Tuning a nanobody against a bacterial HPt protein

The target is an HPt domain-containing protein from Desulfovibrio subterraneus, and the sequence used here may be just one domain of it.

Target sequence: MNRPPVLNIHPVLLRLGDDKELFALLLDAFRMDAPKKLRRISGHMADNNYNNARIEAHALKGAAATVGAERIVLLAGELEDLMQQLAALSPSDMTDAITGSLATSAMLQQLASELEDLYEAIDKLHLIPSDPEPD

The site is mostly helical. One stretch carries E78, D81, L82 and Q85, a loop contributes L89, and another helical stretch runs from T95 to Q110. The binder is a nanobody of 120 residues, with three binding loops (CDR1, CDR2 and CDR3) on a supporting framework.

Starting design: QVQLQESGGGLVQAGGSLRLSCAASGRTFSVKVMAWFRQTPGKEREFVAAIELSEGPTLYADSVKGRLTISRGNAKNTVSLQMNVLKPDDTAVYYCAAYAYPPGRPLKYWGQGTQVTVSS

Here is the predicted structure of the unmutated complex.
């Protein structure tokens, strides 16, 4: 029931041997890549390509786990499971496909919103001092 | 198991209004979409409207757009169908449906239906 943090920094830094420069690079890479994955998921959903959408959601889940973005891990995992369920639907279940697409649209909206919160949290994070030392 | 109970059906004059309600109970934790369908004797069940419960996006059949409005009710896992400017062609049994997405496979549940009769 308790909501995970937007970004869970301590376990990631522990895994990285406290390498803040590496963590900052991983965060930058995630921030540049996650919007592309979201667009690909959305595109696959628009084409009813649920298995390809599932693959992208799985990739986003893994990338989020690497950087400690635990809310994204949960939402991407839920989306992955929903895509797997929809991929298994019979073509003759057209109304079920329509209602499933409504559920996926809502989950994509939630995921996009949580990603924006994450980007804001990353922007506020100071892992590496940028100011030169005074004399 | 999810149980659905519709209410609010009845007889109404053409041009009038009715409000249907449906409440889901039981194991509802994975119910994400609720919908209304309708059926006249001798015809297939027809989609009317659907709503996603968490974020609220809706979808309507073209035949009812602008006259019928689906919304979330005050209680959790409750939806309403506001029916305005009713026509004799709207006469049908209206069924509530709930779509659940637990881990593994999607599940669909139906209510027993409520009769709406629109007299000319």
């Amino acid at each position: 029931m308790n909501r995970p943090p937007v970004l869970n920094i301590h376990p990631v830094l522990l895994r990285l041997g406290d390498d803040k420069e590496l963590f900052a690079l991983l965060l930058d890479a995630f921030r540049m890549d996650a919007p592309k994955k979201l667009r690909r998921i959305s595109g696959h959903m628009a084409d009813n390509n649920y298995n390809n959408a599932r693959i992208e959601a799985h990739a986003l889940k893994g990338a989020a786990a690497t950087v400690g973005a635990e809310r994204i891990v949960l939402l991407a995992g839920e989306l992955e499971d929903l895509m797997q369920q929809l991929a298994a639907l019979s073509p003759s279940d057209m109304t079920d496909a329509i209602t499933g697409s409504l559920a996926t649209s809502a989950m994509l909206q939630q995921l996009a919103s949580e990603l924006e919160d994450l980007y804001e949290a990353i922007d506020k994070l100071h892992l590496i001092p940028s100011d030169p030392e005074p004399d | 198991q999810v149980q659905l109970q519709e209410s609010g059906g009845g007889l109404v004059q053409a041009g009038g209004s009715l409000r249907l309600s449906c409440a889901a109970s039981g194991r509802t934790f994975s119910v994400k979409v609720m919908a209304w369908f309708r059926q006249t004797p001798g015809k297939e069940r027809e989609f009317v409207a659907a709503i996603e419960l968490s974020e609220g996006p809706t979808l309507y059949a073209d035949s009812v757009k602008g006259r019928l409005t689906i919304s979330r009710g005050n209680a959790k896992n409750t939806v309403s169908l506001q029916m305005n400017v009713l026509k004799p062609d709207d006469t049908a049994v209206y069924y509530c449906a709930a779509y659940a997405y637990p881990p593994g496979r999607p599940l669909k549940y139906w209510g027993q239906g409520t009769q709406v009769t629109v007299s000319s």

Numbering is sequential along each chain and follows no antibody scheme. Every structure and binding effect here is computed, and none is measured. A script picks the swaps, always in the binder, and each trial is built on and compared with the best design so far.

Q: K108 in CDR3 rests against the target's D96 and forms a salt bridge with it. What's the predicted binding outcome of K108->N?

A: A reduction, with no reliable pose. Neutral asparagine cannot form a salt bridge, and in this version of the loop there may be nothing to compensate.

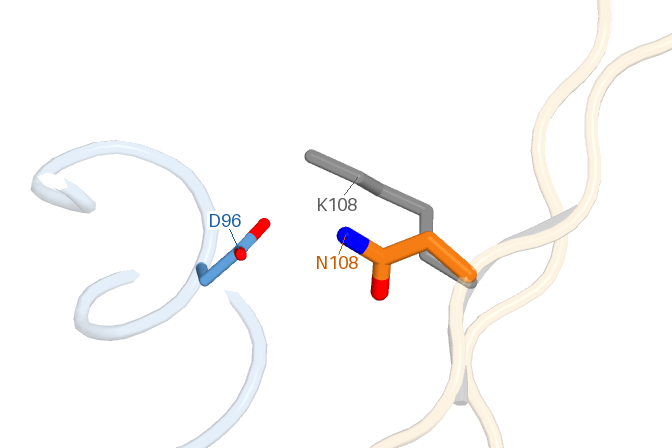
K108->N near the target's D96, laid onto the earlier pose, with the old side chain gray, the new one orange and target residues blue. The close-ups each come from a single predicted structure, whose polar contacts are dashed; the discussion ignores those that don't recur across predictions.

Q: E55 in CDR2 lies against the target's A106 and Q110 and hydrogen bonds to Q110. Is E55->M a good idea or a bad idea?

A: Neither, really. Predicted binding holds steady, so E55 stays. Methionine touches both residues without the hydrogen bond, suggesting that packing can stand in for it.

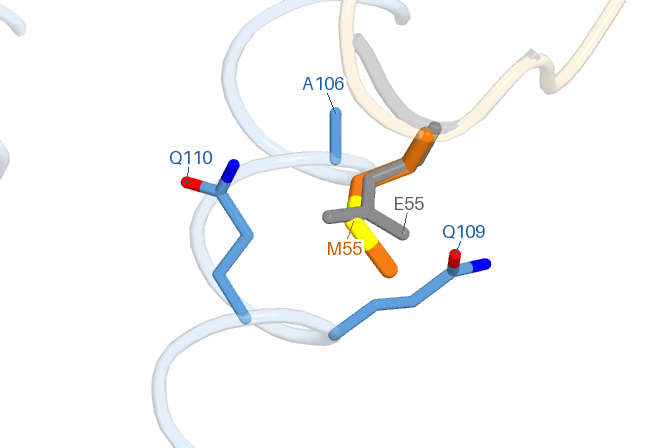
E55->M beside the target's A106, Q109 and Q110.

Q: In CDR3, Y99 touches the target's D96 and T99. Y101 touches L82 and Q85 and hydrogen bonds to the backbone of G100, while the binder's P102 bonds to Q85 through its backbone and P106 rests on Q85. Up, down or flat after Y99->R, Y101->A, P102->H and P106->D?

A: Far down in the prediction, with no dependable pose. Losing aromatic rings and stiffening prolines together probably disrupts the loop, but no single swap can be blamed.

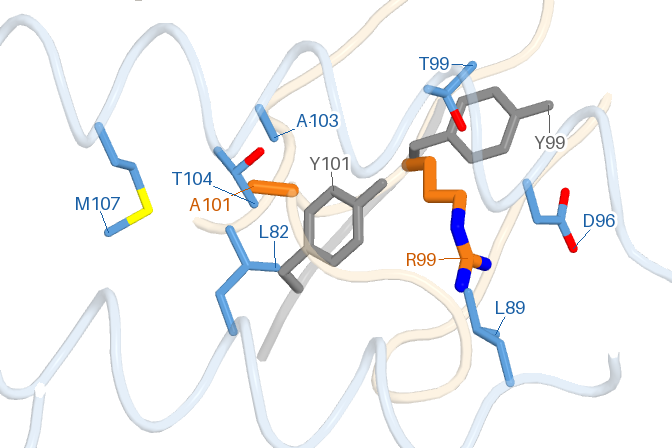
Y99->R and Y101->A laid onto the earlier pose, near target residues including L82, D96, T99 and A103.

Q: The binder's P103, in CDR3, only grazes the target's D81 and Q85. What's the predicted outcome of P103->R?

A: A large reduction, and the pose is uncertain. Arginine looks like a natural partner for acidic D81, but proline restricts the backbone, and that may matter more than a possible charge pair.

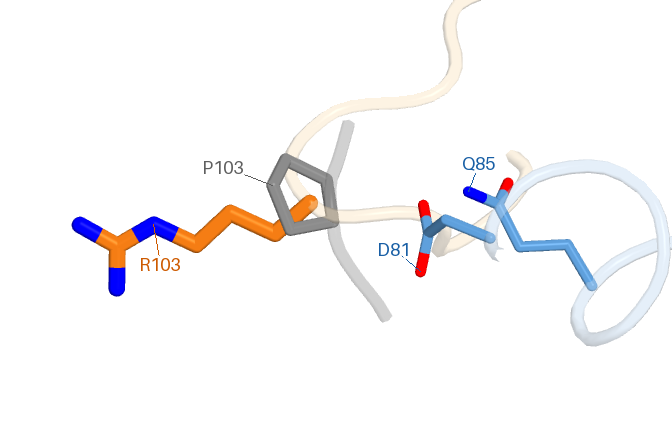
P103->R laid onto the earlier pose, beside the target's D81 and Q85.

Q: At that same light contact with the target's D81 and Q85, is P103->H a good idea or a bad idea?

A: Bad idea; predicted binding drops sharply, without a trustworthy pose. The proline's slight contacts don't explain this, which again hints at a role in shaping CDR3.

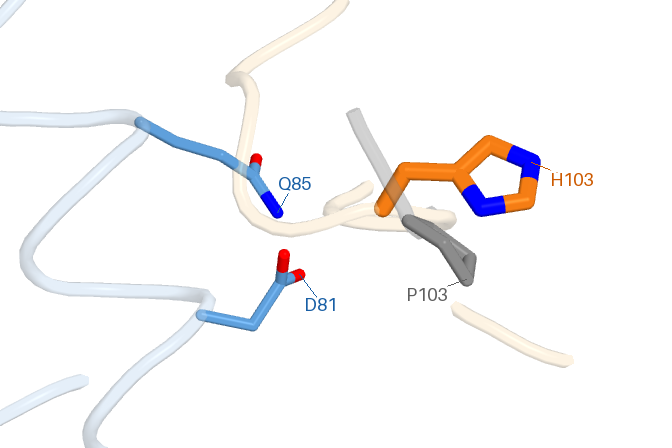
P103->H laid onto the earlier pose, beside the target's D81 and Q85.

Q: S54 in CDR2 hydrogen bonds to the target's Q110, and the binder's P103 still skims D81 and Q85. Up, down or flat after S54->R with P103->G?

A: Far down, by prediction, with no clear pose. Glycine could loosen CDR3, and arginine could be too long for serine's place. Either or both may be responsible.

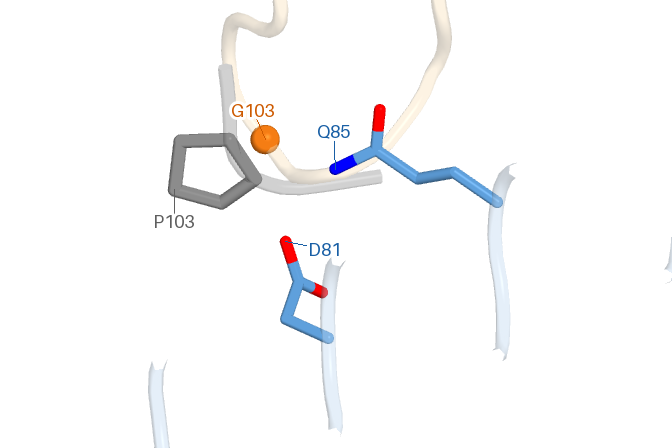
P103->G laid onto the earlier pose, beside the target's D81 and Q85.

Q: I51 in CDR2 just brushes the target's L102. What's the predicted outcome of I51->A?

A: A reduction, and the pose is unreliable. So faint a contact hardly accounts for it. Isoleucine here usually points into the nanobody's core, so alanine may leave CDR2 less well supported.

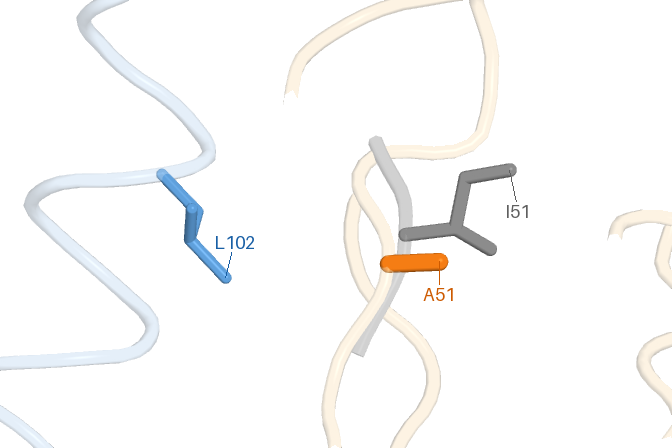
I51->A near the target's L102.

Q: V33 in CDR1 sits against the target's T99 and A103, while Y101 in CDR3 meets L82, Q85 and the backbone of G100. Is V33->I with Y101->D a good idea or a bad idea?

A: Bad idea; expected affinity falls a long way, and no pose is convincing. Aspartate replaces a broad ring with a charge beside the target's greasy L82, and isoleucine adds bulk against the helix. Their effects can't be separated.

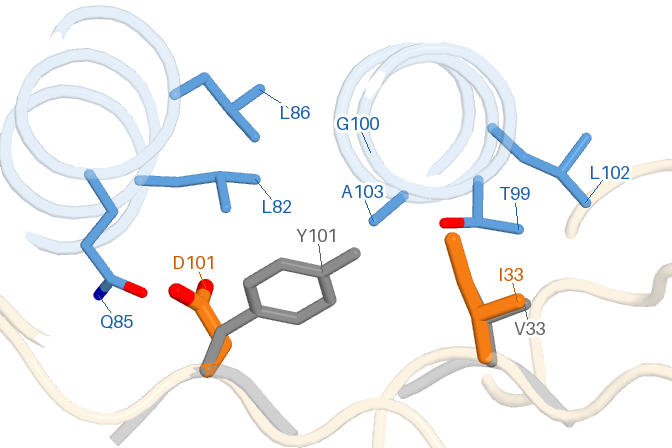
Y101->D and V33->I laid onto the earlier pose, near target residues including L82, Q85, T99, G100 and A103.

Q: T58 in CDR2 has only a glancing contact with the target's L102, as the binder's P103 does with D81 and Q85. Up, down or flat after T58->S with P103->V?

A: Down in the prediction, with the pose in doubt. The loss is smaller than in the other P103 trials. Branched valine might retain some of proline's stiffness, though the second swap clouds that reading.

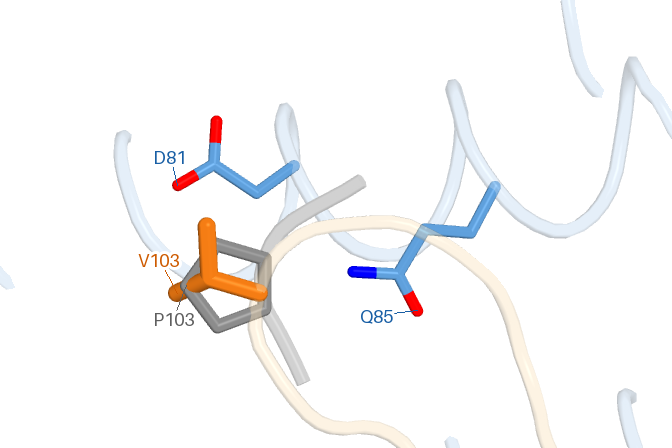
P103->V beside the target's D81 and Q85.

Q: V33 in CDR1 is nestled against the target's T99 and A103. What's the predicted outcome of V33->A on its own?

A: A large reduction, with no reliable pose. Valine seems to fill the space over these small target side chains, and alanine probably leaves a gap.

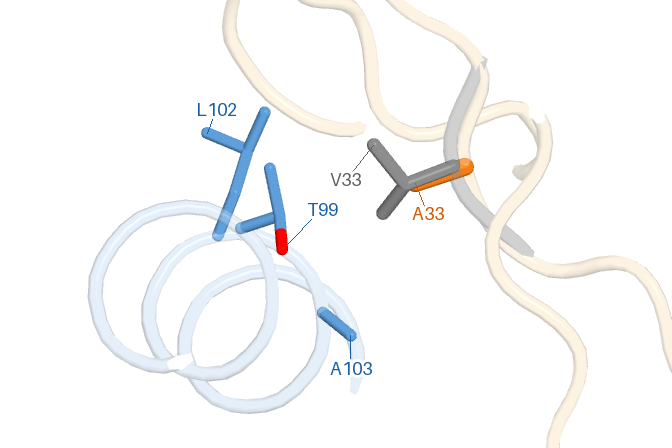
V33->A laid onto the earlier pose, near the target's T99, L102 and A103.

Q: The backbone of the binder's P102, in CDR3, hydrogen bonds to the target's Q85. Is P102->H alone a good idea or a bad idea?

A: Bad idea; modelled binding drops steeply and the pose is uncertain. Histidine could in principle make the same backbone bond, so the likelier cost is in loop shape or crowding.

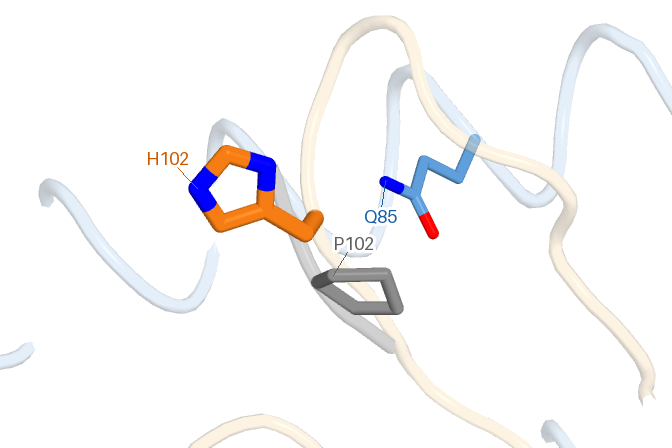
P102->H beside the target's Q85.

Q: P57 in CDR2 rests on the target's L102. Up, down or flat after P57->L?

A: Up, in the prediction, and this becomes the best design so far. Leucine keeps the contact with the target's L102 and also reaches S105, A106 and Q109. The longer nonpolar side chain appears to cover more of the helix, where small serine and alanine leave it room.

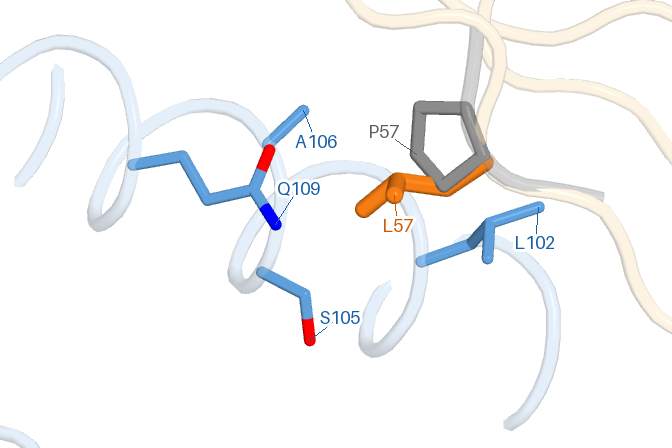
P57->L beside the target's L102, S105, A106 and Q109.

Q: Leucine at 57 now carries forward. V33 in CDR1 contacts the target's T99 and A103, and I51 in CDR2 grazes L102. What's the predicted outcome of V33->L with I51->L?

A: A large reduction, with no dependable pose. Both swaps stay hydrophobic but change shape. That fits the idea that these positions need a close fit, though this pair doesn't show which matters more.

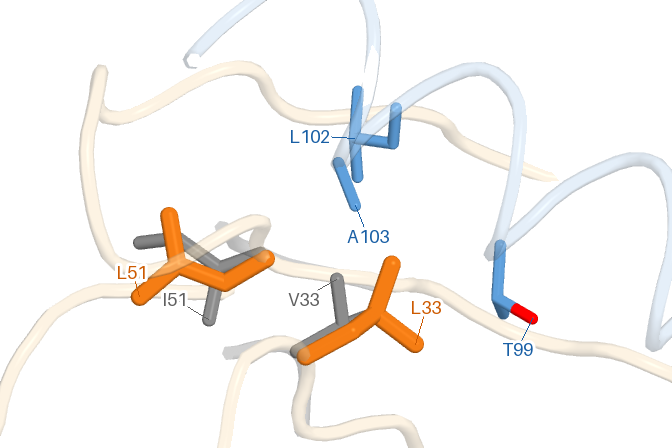
V33->L and I51->L laid onto the earlier pose, near the target's T99, L102 and A103.

Q: K32 in CDR1 touches the target's A103, and Y99 in CDR3 touches D96 and T99. Is K32->R with Y99->F a good idea or a bad idea?

A: Good idea; predicted affinity rises, and both swaps carry forward. R32 lies against the target's M107, and F99 against T95 and T99. Elsewhere, framework F47 picks up the target's I98 as L59 lets it go, E55 hydrogen bonds to Q109 and Q110, and L57 leaves L102 and Q109. A ring without its hydroxyl may sit better on the threonine methyl groups, but neither swap is tested alone.

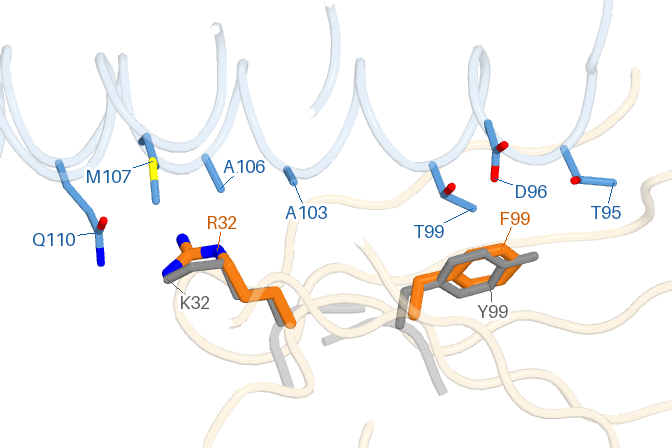
Y99->F and K32->R near target residues including T95, D96, T99, A103 and M107.

Q: E55 in CDR2 now hydrogen bonds to the target's Q109 and Q110, and still lies against A106 and Q110. Up, down or flat after E55->M in this setting?

A: Flat, by prediction, so E55 stays. Methionine keeps the packing and gives up the hydrogen bonds, while L57 regains the target's Q109. As before, those bonds appear replaceable.

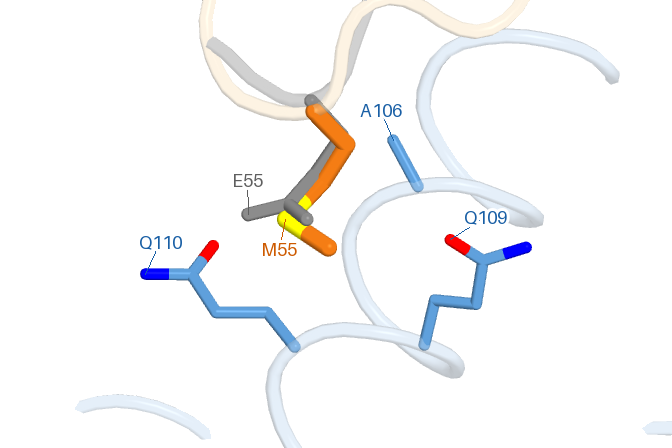
E55->M beside the target's A106, Q109 and Q110.

Q: R32 in CDR1 contacts the target's M107. In CDR3, G104 skims Q85, P106 rests on Q85 and L89, and K108 now forms salt bridges with D93 and D96 and a hydrogen bond to T95. What's the predicted outcome of R32->K, G104->R, P106->L and K108->N together?

A: An improvement, making this the best design so far. The restored K32 only brushes the target's E78. R104 hydrogen bonds through its backbone to D81, L106 lies against Q85 and D96, and N108 hydrogen bonds to D96. The binder's L59 gains the target's L102, and framework W110 gains T95. Meanwhile, P102 loses its bond to Q85, and Y101 loses one to T99 while still bonding to the backbone there.

K108->N lowers predicted binding on its own in the starting design, so either its new surroundings suit it or the other swaps outweigh its cost. CDR3 probably settles differently, and no one swap earns the credit.

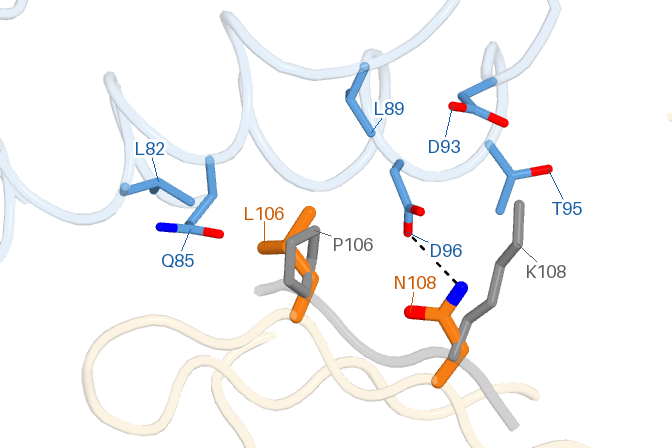
P106->L and K108->N near target residues including Q85, L89, D93, T95 and D96.

Q: In CDR2, E52 lies against the target's L102 and A106, and L57 against S105 and A106. Is E52->Q with L57->Y a good idea or a bad idea?

A: Bad idea; predicted binding falls sharply, with no trustworthy pose, and neither swap is kept. Tyrosine may be too bulky where leucine fits, or the charge on E52 may matter in a way its contacts don't reveal.

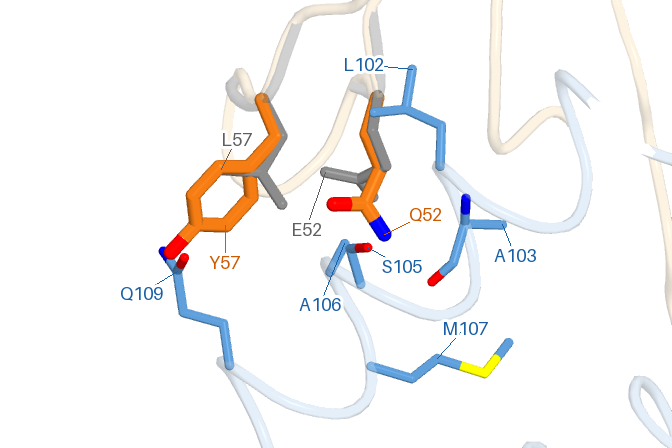
L57->Y and E52->Q laid onto the earlier pose, near target residues including L102, S105, A106 and Q109.

The best design overall carries P57->L, Y99->F, G104->R, P106->L and K108->N, with position 32 back to lysine. It is predicted to bind far better than the start, and its modelled interface is a confident one.

Final design: QVQLQESGGGLVQAGGSLRLSCAASGRTFSVKVMAWFRQTPGKEREFVAAIELSEGLTLYADSVKGRLTISRGNAKNTVSLQMNVLKPDDTAVYYCAAFAYPPRRLLNYWGQGTQVTVSS

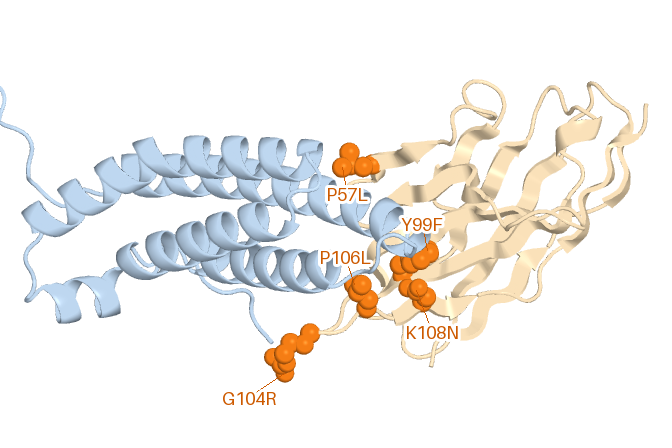
The final complex, with the target pale blue, the binder pale orange and side chains that differ from the start as orange spheres.

So what does this target want? The predictions favor closely fitted, mostly nonpolar side chains along the helix from T95 to Q110. The binder's V33 covers the target's T99 and A103, F99 covers T95 and T99, and L57 covers S105 and A106. Of the favorable swaps, only P57->L is tested alone. The binder's E52 and L59 meet the target's L102, while framework F47 meets I98 and both F37 and W110 meet T95.

In CDR3, the favored design keeps aromatic Y101, which touches the target's L82 and A103 and bonds to the backbone of T99 and G100. It has R104, L106 and N108 facing the target's D81, Q85 and D96, a combination supported only as a group. At the other end of the site, the binder's S54 and E55 bond to the target's Q110, although methionine is predicted to serve about as well at 55.

The predictions argue against shrinking the binder's V33 or I51 and against replacing its P102 or P103, even though some of these hardly touch the target. Larger residues at 33, loss of the ring at 101, arginine at 54 and tyrosine at 57 also look risky, but each appears only alongside other swaps.